# Design review: a small binder against a Corynebacterium cupin domain

A strand arginine gives this site its character: a positive charge set among mostly small or nonpolar neighbors. It belongs to a cupin type-2 domain-containing protein from Corynebacterium, and the binder is a 76-residue minibinder. No binding was measured; structures and outcomes alike come from computation.

Target sequence: MSFHDVIAAAPAPVDGDGPAVQRLQTADGVNLIAMRFRAGQSLPDHRAAHPILVQCMEGRVRFSVGDRTETLTPGRVAHLPSMVPHRVDADEDSVFLLSMLT

Starting binder sequence: MKELEGKELTEKQVKKLVKIIKEDYGMDEIAKQMVENRLKAEVEKVEDDYVRVKAFYNKKGTSSLVLIVPKDELLN

Structure prediction before any mutation:
Amino acid sequence: MSFHDVIAAAPAPVDGDGPAVQRLQTADGVNLIAMRFRAGQSLPDHRAAHPILVQCMEGRVRFSVGDRTETLTPGRVAHLPSMVPHRVDADEDSVFLLSMLT
Amino acid sequence: MKELEGKELTEKQVKKLVKIIKEDYGMDEIAKQMVENRLKAEVEKVEDDYVRVKAFYNKKGTSSLVLIVPKDELLN
């Protein structure tokens, strides 16, 4: 069993247009990746070779796939199949969790 | 290893970083862009167990993110 306090474990915020990104776990069928965004930072279009679940653990981000954009705040989860391009744009200081299903 | 702060990763270290990004962080497109365009990465800060690496993933150098990676995975 592994336990992660994602908000506390997320890396310190960084300057620039993109987030700070840290791997929390790489075992047992799931990789957990935490990201810390300042308001206005973004992660431009990218994709994973595995299915993913994404959650905003704190704050507010816009999650975009093609022409569709969804606001993520705590309590919402998005699922994407492998190789689907997506982007994240932070409207507020945010902690974002990506669970990569390996 | 504090002397590495502000310096570019070596070509060997960039290859390690690309593999980590793709395999462990699920960022295939960023990894692909770094390889195809021979993009660079810089050591932003060295910490006790980790290194903060600024990775650029467009040729203009206007898109970047910071990866926090265990030192022994990247710098050895």
């Amino acid at each position: 069993m592994s336990f992660h306090d994602v908000i506390a474990a997320a890396p310190a915020p960084v300057d620039g247009d993109g987030p700070a990104v840290q791997r929390l776990q790489t075992a047992d069928g799931v990789n957990l990746i935490a990201m810390r965004f300042r308001a206005g930072q973004s992660l431009p279009d990218h994709r994973a070779a595995h299915p993913i679940l994404v959650q905003c653990m704190e704050g507010r981000v816009r999650f975009s796939v093609g022409d569709r954009t969804e606001t993520l705040t705590p309590g919402r989860v998005a699922h994407l199949p492998s190789m689907v391009p997506h982007r994240v744009d932070a409207d507020e200081d945010s902690v974002f969790l990506l669970s990569m299903l390996t | 290893m504090k002397e590495l702060e502000g310096k570019e990763l070596t070509e060997k270290q960039v290859k390690k970083l690309v593999k980590i990004i793709k395999e462990d962080y699920g960022m295939d497109e960023i990894a692909k862009q770094m390889v195809e365009n021979r993009l660079k990465a810089e050591v932003e800060k060295v910490e006790d167990d980790y290194v903060r690496v600024k990775a650029f993933y467009n040729k203009k150098g206007t898109s970047s993110l910071v990866l926090i990676v265990p030192k022994d995975e990247l710098l050895n």

The arginine is target Arg23. In the starting model, binder Asp24 and Glu73 both form salt bridges with it, and binder Tyr25 packs against it and its neighbors Val21 and Gln22. Binder strand 3 pairs backbone to backbone with target Gly18, Pro19 and Val21, while Ile68 on that strand covers target Pro11, Ala20 and Gln22. At the other end, binder helix 2 sets Glu29 against target His46 and Arg47. This design is the first template; each mutant is compared with the template current at the time.

## 1. p.Tyr57Trp

The predicted binding call for p.Tyr57Trp against the target is no change, so the template stays. Binder position 57 sits in a loop, where tyrosine packs on target Pro44. Tryptophan does the same. One large aromatic ring replaces another, which probably explains the flat result.

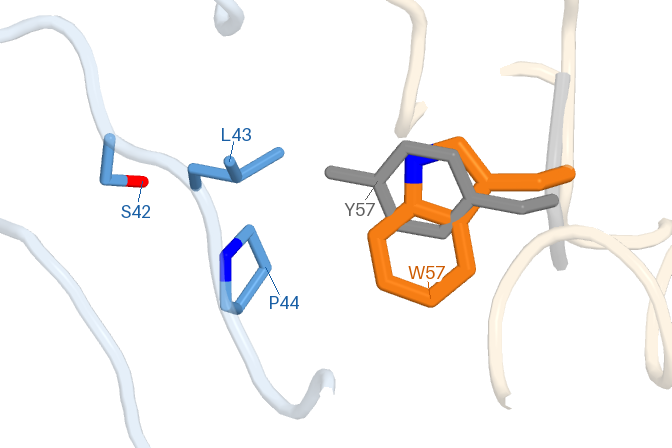
Binder p.Tyr57Trp beside target Ser42, Leu43 and Pro44, with the old side chain gray, the new one orange and the target blue. In every panel, a dashed line is a polar contact in that particular model; the text follows the consensus of the predictions, so the two can differ.

## 2. p.Leu65Phe

Substitution p.Leu65Phe, standing against the template: predicted to match it. The template is kept. Leu65, on binder strand 3, packs on target Val21; phenylalanine keeps that contact and adds target Gly18. Binder Tyr25 also gains contacts with target Arg23 and Ile33. The added contacts bring no predicted benefit, and the model does not show why.

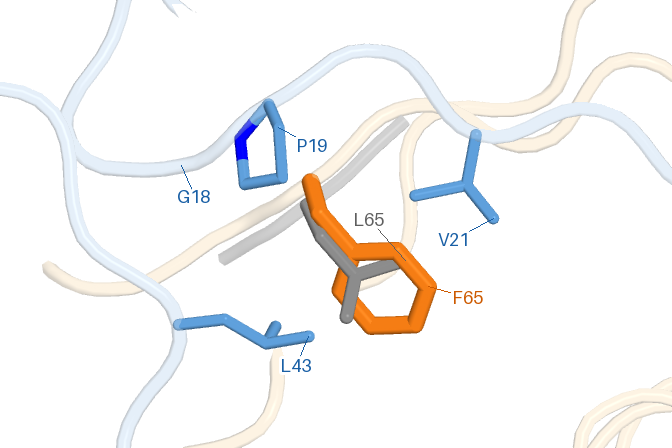
Binder p.Leu65Phe near target Gly18, Pro19, Val21 and Leu43.

## 3. p.Gly26Asp

It is p.Gly26Asp whose consequences are reported here: predicted binding worsens, and the template stands. Gly26 lies in the loop between binder helices 1 and 2, only grazing the target. Aspartate packs on target Ala48, Ala49 and Met100, and its side chain hydrogen-bonds to the backbone of Ala49. Meanwhile, binder Asp24 loses its backbone hydrogen bond to target Asn31. Perhaps this spot has little room for any side chain.

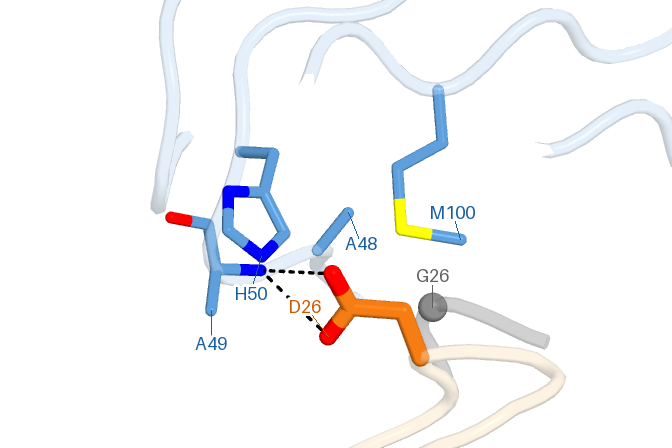
Binder p.Gly26Asp near target Ala48, Ala49, His50 and Met100.

## 4. p.Tyr25Glu + p.Val66Thr

Modelling p.Tyr25Glu + p.Val66Thr suggests unchanged binding to the target; neither change is carried forward. On helix 1, Glu25 gives up tyrosine's packing on target Val21, Gln22 and Arg23 and touches Ile33 instead. On strand 3, Thr66 keeps valine's packing on target Val14 and its backbone pairing with Pro19 and Val21. Binder Met27 shifts from target Val21 to Leu43 and His46. Gains and losses may cancel, but the pair cannot be separated.

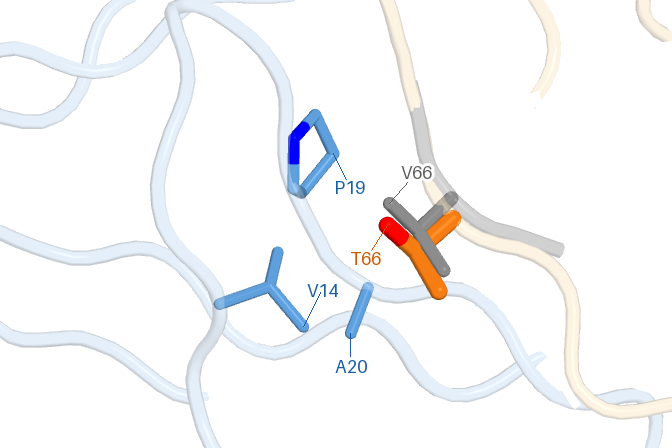
Binder p.Val66Thr near target Val14, Pro19 and Ala20.

## 5. p.Tyr57Met + p.Val66Thr

In the model, p.Tyr57Met + p.Val66Thr appears to boost binding, and both changes enter the template. Met57 loses tyrosine's steady contact with target Pro44. Thr66 keeps the strand pairing and the contact with target Val14, and adds Ala20. Nearby, binder Ser63 now hydrogen-bonds to target Asp17. Threonine's small, polar side chain may suit this strand edge, but the two changes arrive together and neither earns the credit alone.

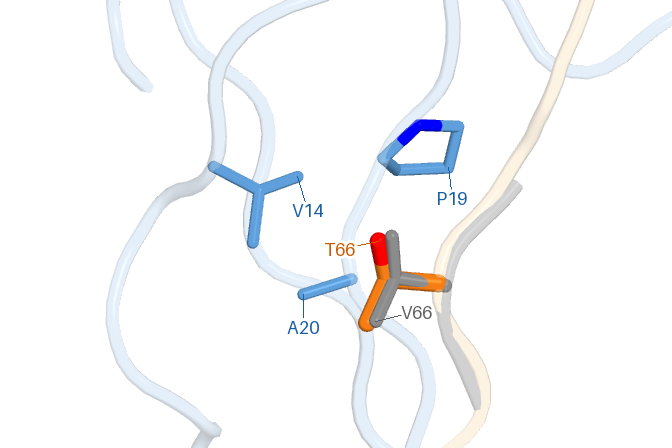
Binder p.Val66Thr near target Val14, Pro19 and Ala20, from the mutant that also carries p.Tyr57Met.

## 6. p.Tyr50Glu + p.Ile68Ala

On the matter of p.Tyr50Glu + p.Ile68Ala, predicted binding suffers badly, and the template is unchanged. Tyr50, on binder strand 2, hardly meets target Gln22; glutamate hydrogen-bonds to it. On strand 3, Ala68 keeps the backbone pairing with target Val21 but drops isoleucine's packing on Pro11 and Gln22. The loss of nonpolar bulk at 68 is a likely contributor, though the pair leaves it unproven.

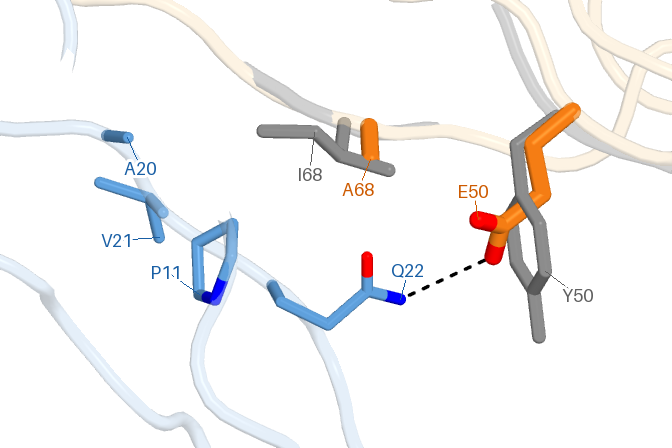
Binder p.Tyr50Glu and p.Ile68Ala near target Pro11, Ala20, Val21 and Gln22.

## 7. p.Tyr25Leu + p.Met27Leu

The predicted binding call for p.Tyr25Leu + p.Met27Leu against the target is a gain, and both changes join the template. Leu25, on helix 1, holds target Val21 and Arg23 and exchanges Gln22 for Ile33. Leu27, in the following loop, leaves target Val21 for His46. Leucine at 25 may suit the nonpolar pair Val21 and Ile33 better than tyrosine does, but the shares of the two changes are unknown.

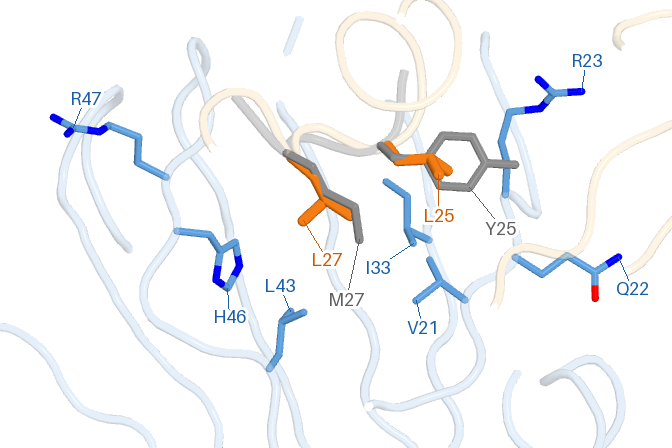
Binder p.Tyr25Leu and p.Met27Leu near target Val21, Gln22, Arg23, Ile33, Leu43, His46 and Arg47.

## 8. p.Thr66Ile

Substitution p.Thr66Ile, standing against the template: predicted to underperform it by a wide margin. Threonine stays. Isoleucine keeps the backbone pairing with target Pro19 and Val21 and the packing on Val14, but loses Ala20. That is a small difference for so large a drop; the bulkier, wholly nonpolar side chain may simply fit poorly here.

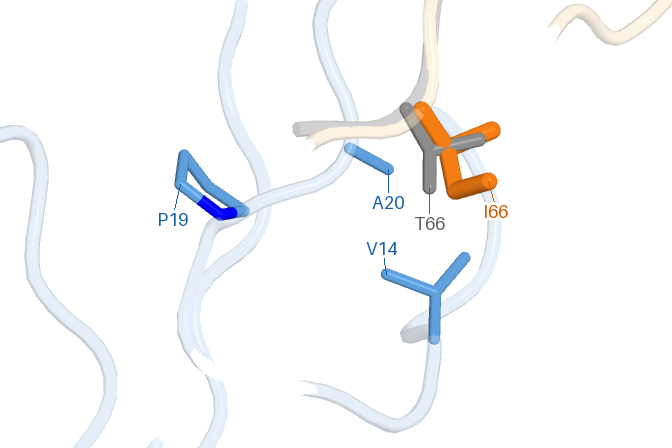
Binder p.Thr66Ile near target Val14, Pro19 and Ala20.

## 9. p.Tyr50Gly + p.Ile68Leu

It is p.Tyr50Gly + p.Ile68Leu whose consequences are reported here: predicted binding worsens sharply, and the template holds. Gly50 leaves target Gln22 untouched, where tyrosine made only slight contact. Leu68 retains the pairing with target Val21 and the packing on Gln22, but loses Pro11. Leucine is as nonpolar as isoleucine, so side-chain shape may matter at 68, unless the damage comes from position 50.

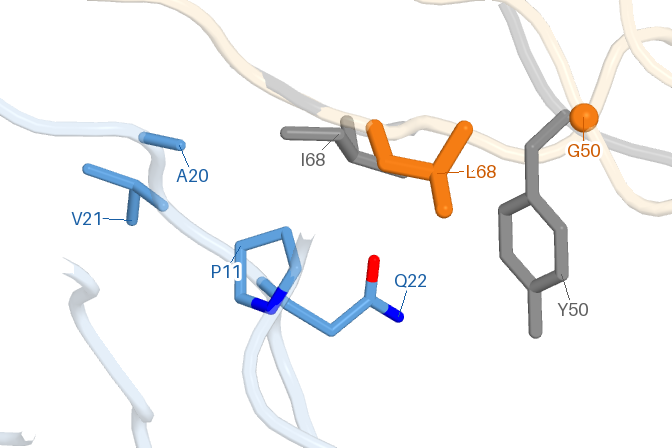
Binder p.Tyr50Gly and p.Ile68Leu near target Pro11, Ala20, Val21 and Gln22.

## 10. p.Gly26Lys + p.Glu29Arg

Modelling p.Gly26Lys + p.Glu29Arg suggests far poorer binding to the target, so neither change is kept. In the interhelix loop, Lys26 reaches target His50 and Met100. On helix 2, Arg29 abandons glutamate's salt bridge with target Arg47 and packs on Asp45. Neighboring binder Asp28 loses its backbone pairing with target Arg47 and its contacts with Ala48 and Ala49. The new side chains may disturb that anchor; this mutant cannot say which is responsible.

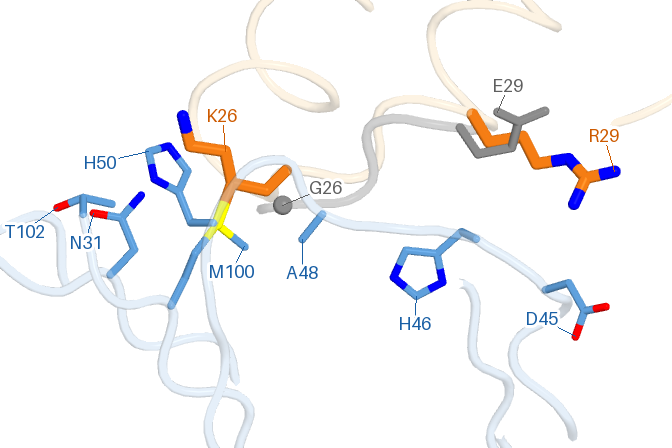
Binder p.Gly26Lys and p.Glu29Arg near target Asn31, Asp45, His46, Ala48, His50, Met100 and Thr102.

## 11. p.Leu25Tyr + p.Ser63Asp

In the model, p.Leu25Tyr + p.Ser63Asp appears to compromise binding severely, and the template remains. Tyr25 returns to target Gln22 and gives up Ile33, still touching Val21 and Arg23. In the loop before strand 3, Ser63 hydrogen-bonds to target Asp17; aspartate instead places a second negative charge there, and binder Ser64 loses its backbone bond to the same residue. Charge repulsion is a plausible cause, but the changes are not separated.

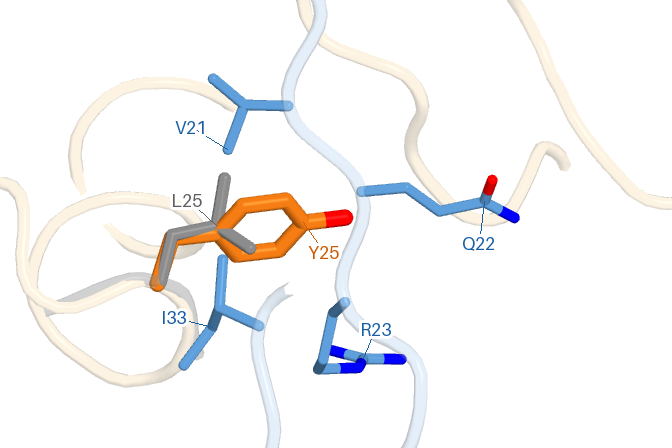
Binder p.Leu25Tyr near target Val21, Gln22, Arg23 and Ile33.

## 12. p.Gly26Tyr

On the matter of p.Gly26Tyr, predicted binding suffers heavily, and glycine stays in the template. Tyrosine makes many contacts that glycine cannot, packing on target His46, Ala48, Ile52, Leu98 and Met100 and hydrogen-bonding to His86. In exchange, binder Asp24 loses its bond to target Asn31, and Asp28 its backbone pairing with Arg47. The bulky ring may cost the neighbors more than it earns.

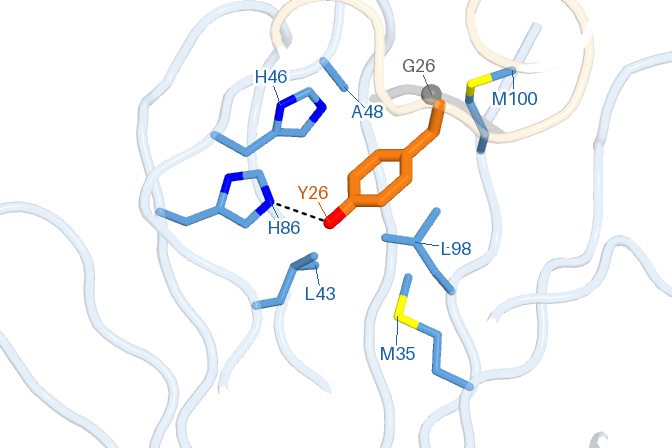
Binder p.Gly26Tyr near target Met35, Leu43, His46, Ala48, His86, Leu98 and Met100.

## 13. p.Ser63Glu

The predicted binding call for p.Ser63Glu against the target is a large loss, and the template keeps serine. Glutamate trades the hydrogen bond to target Asp17 for a passing touch. Binder Ser64 also loses its backbone bonds to target Asp17 and Gly18. A negative side chain facing a negative residue is the likely problem, and here no second change clouds the reading.

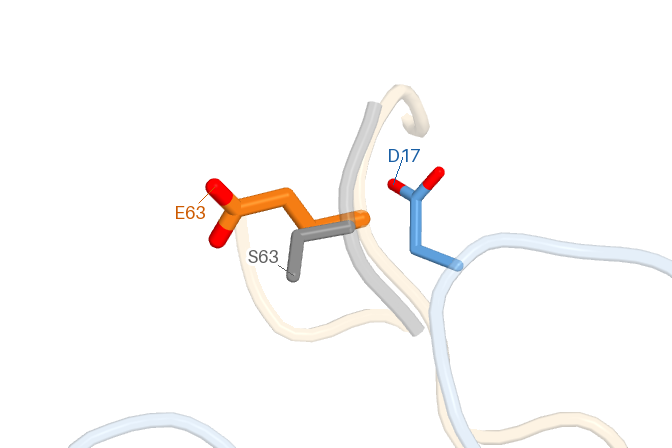
Binder p.Ser63Glu near target Asp17.

## 14. p.Glu29Arg

Substitution p.Glu29Arg, standing against the template: predicted to match it. Glutamate stays. Arg29 gives up the salt bridge with target Arg47 and forms one with Asp45, while binder Asp28 takes up a salt bridge with Arg47 but loses Ala48 and Ala49. One charge pairing plausibly replaces another.

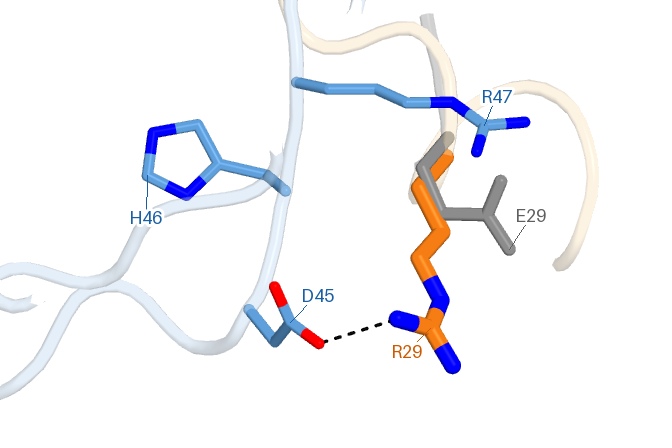
Binder p.Glu29Arg near target Asp45, His46 and Arg47.

## 15. p.Asp24Glu + p.Ser63Ile

It is p.Asp24Glu + p.Ser63Ile whose consequences are reported here: predicted binding worsens greatly, and the template is retained. Glu24, on helix 1, keeps the salt bridge with target Arg23 and the backbone bond to Asn31 but loses its packing on Thr26. Ile63 packs on target Pro44 and, being nonpolar, cannot replace serine's hydrogen bond to Asp17. That loss may weigh most, though the pairing leaves doubt.

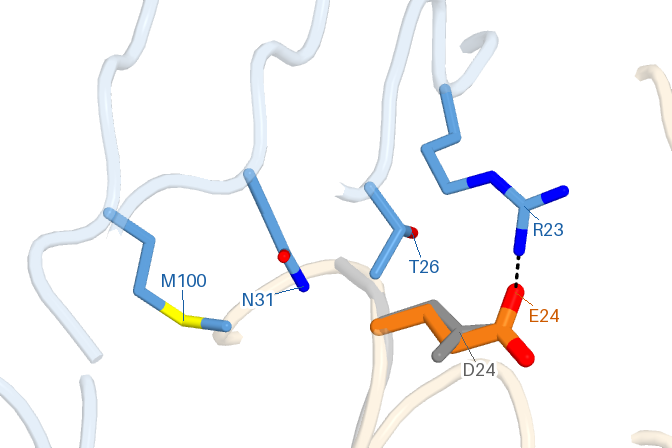
Binder p.Asp24Glu near target Arg23, Thr26, Asn31 and Met100.

## 16. p.Glu29Asn + p.Ile68Asp

Modelling p.Glu29Asn + p.Ile68Asp suggests poorer binding to the target, and the template stands. Asn29 has only a hydrogen bond to target Arg47 where glutamate has a salt bridge. Asp68 keeps the pairing with target Val21 and the packing on Gln22 but loses Pro11. A charged side chain probably suits that nonpolar contact badly; still, either change could be at fault.

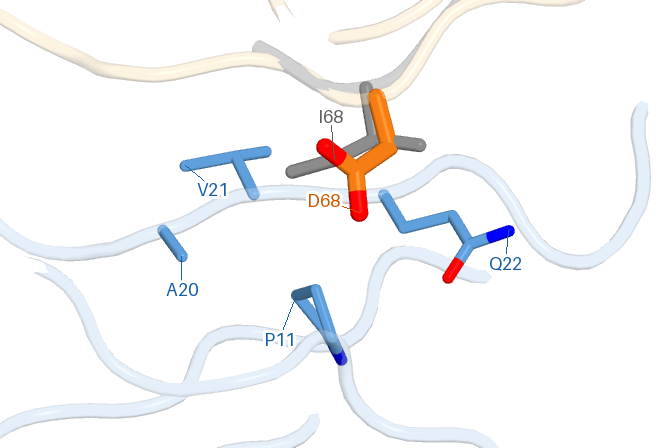
Binder p.Ile68Asp near target Pro11, Ala20, Val21 and Gln22.

## 17. p.Glu29Asp

In the model, p.Glu29Asp appears to boost binding, and aspartate enters the template. Asp29 keeps the salt bridge with target Arg47, adds a side-chain hydrogen bond to that residue's backbone, and packs on both His46 and Arg47. The shorter acid keeps the useful charge and seems to fit this corner better.

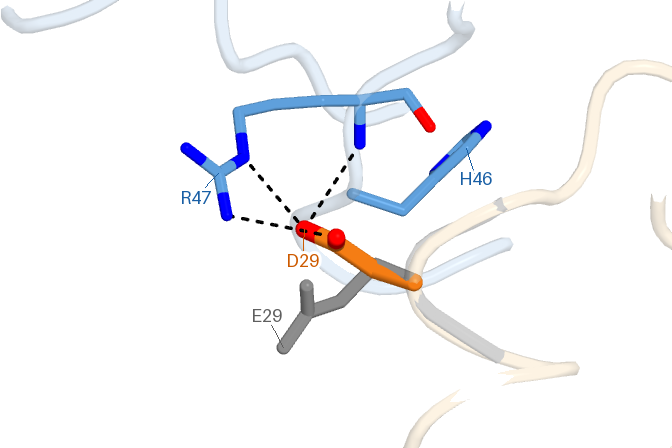
Binder p.Glu29Asp near target His46 and Arg47.

## What this target wants from a binder

The last template is the overall best: p.Tyr25Leu + p.Met27Leu + p.Glu29Asp + p.Tyr57Met + p.Val66Thr. It is predicted to bind far better than the starting design, with a confidently modelled interface.

Final binder sequence: MKELEGKELTEKQVKKLVKIIKEDLGLDDIAKQMVENRLKAEVEKVEDDYVRVKAFMNKKGTSSLTLIVPKDELLN

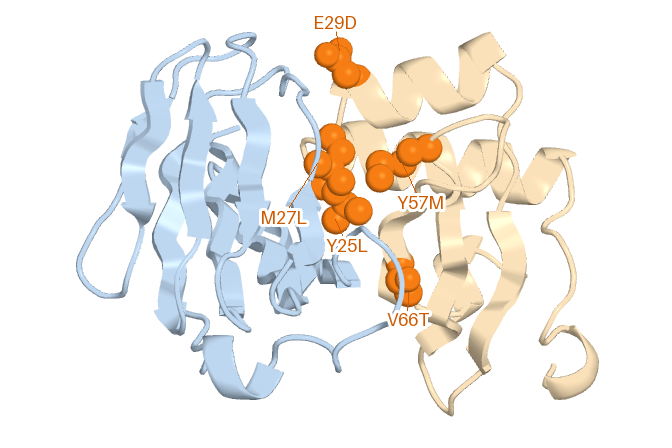
The whole final complex, target pale blue and binder pale orange, with side chains that differ from the start as orange spheres.

The predictions favor a binder that pairs its strand 3 with target Gly18, Pro19 and Val21, and answers target Arg23 with acids at 24 and 73. At 29, a short acid facing target Arg47 is the best choice tried; arginine is tolerated there. Position 63 favors serine beside target Asp17: glutamate alone is costly, and the mutants with aspartate or isoleucine also fare badly.

Position 26 favors glycine. Aspartate and tyrosine each hurt alone, and lysine hurts alongside an arginine at 29 that is neutral by itself. Tyrosine's many contacts there are a warning that more touching need not mean better predicted binding.

At 66, threonine is clearly preferred to isoleucine, but its advantage over valine is never isolated. Leucines at 25 and 27 are favored as a pair. Isoleucine at 68 looks worth keeping, since every mutant that replaces it does worse, though each carries a second change. Position 57 seems permissive: tryptophan is neutral, and methionine appears only in a winning pair.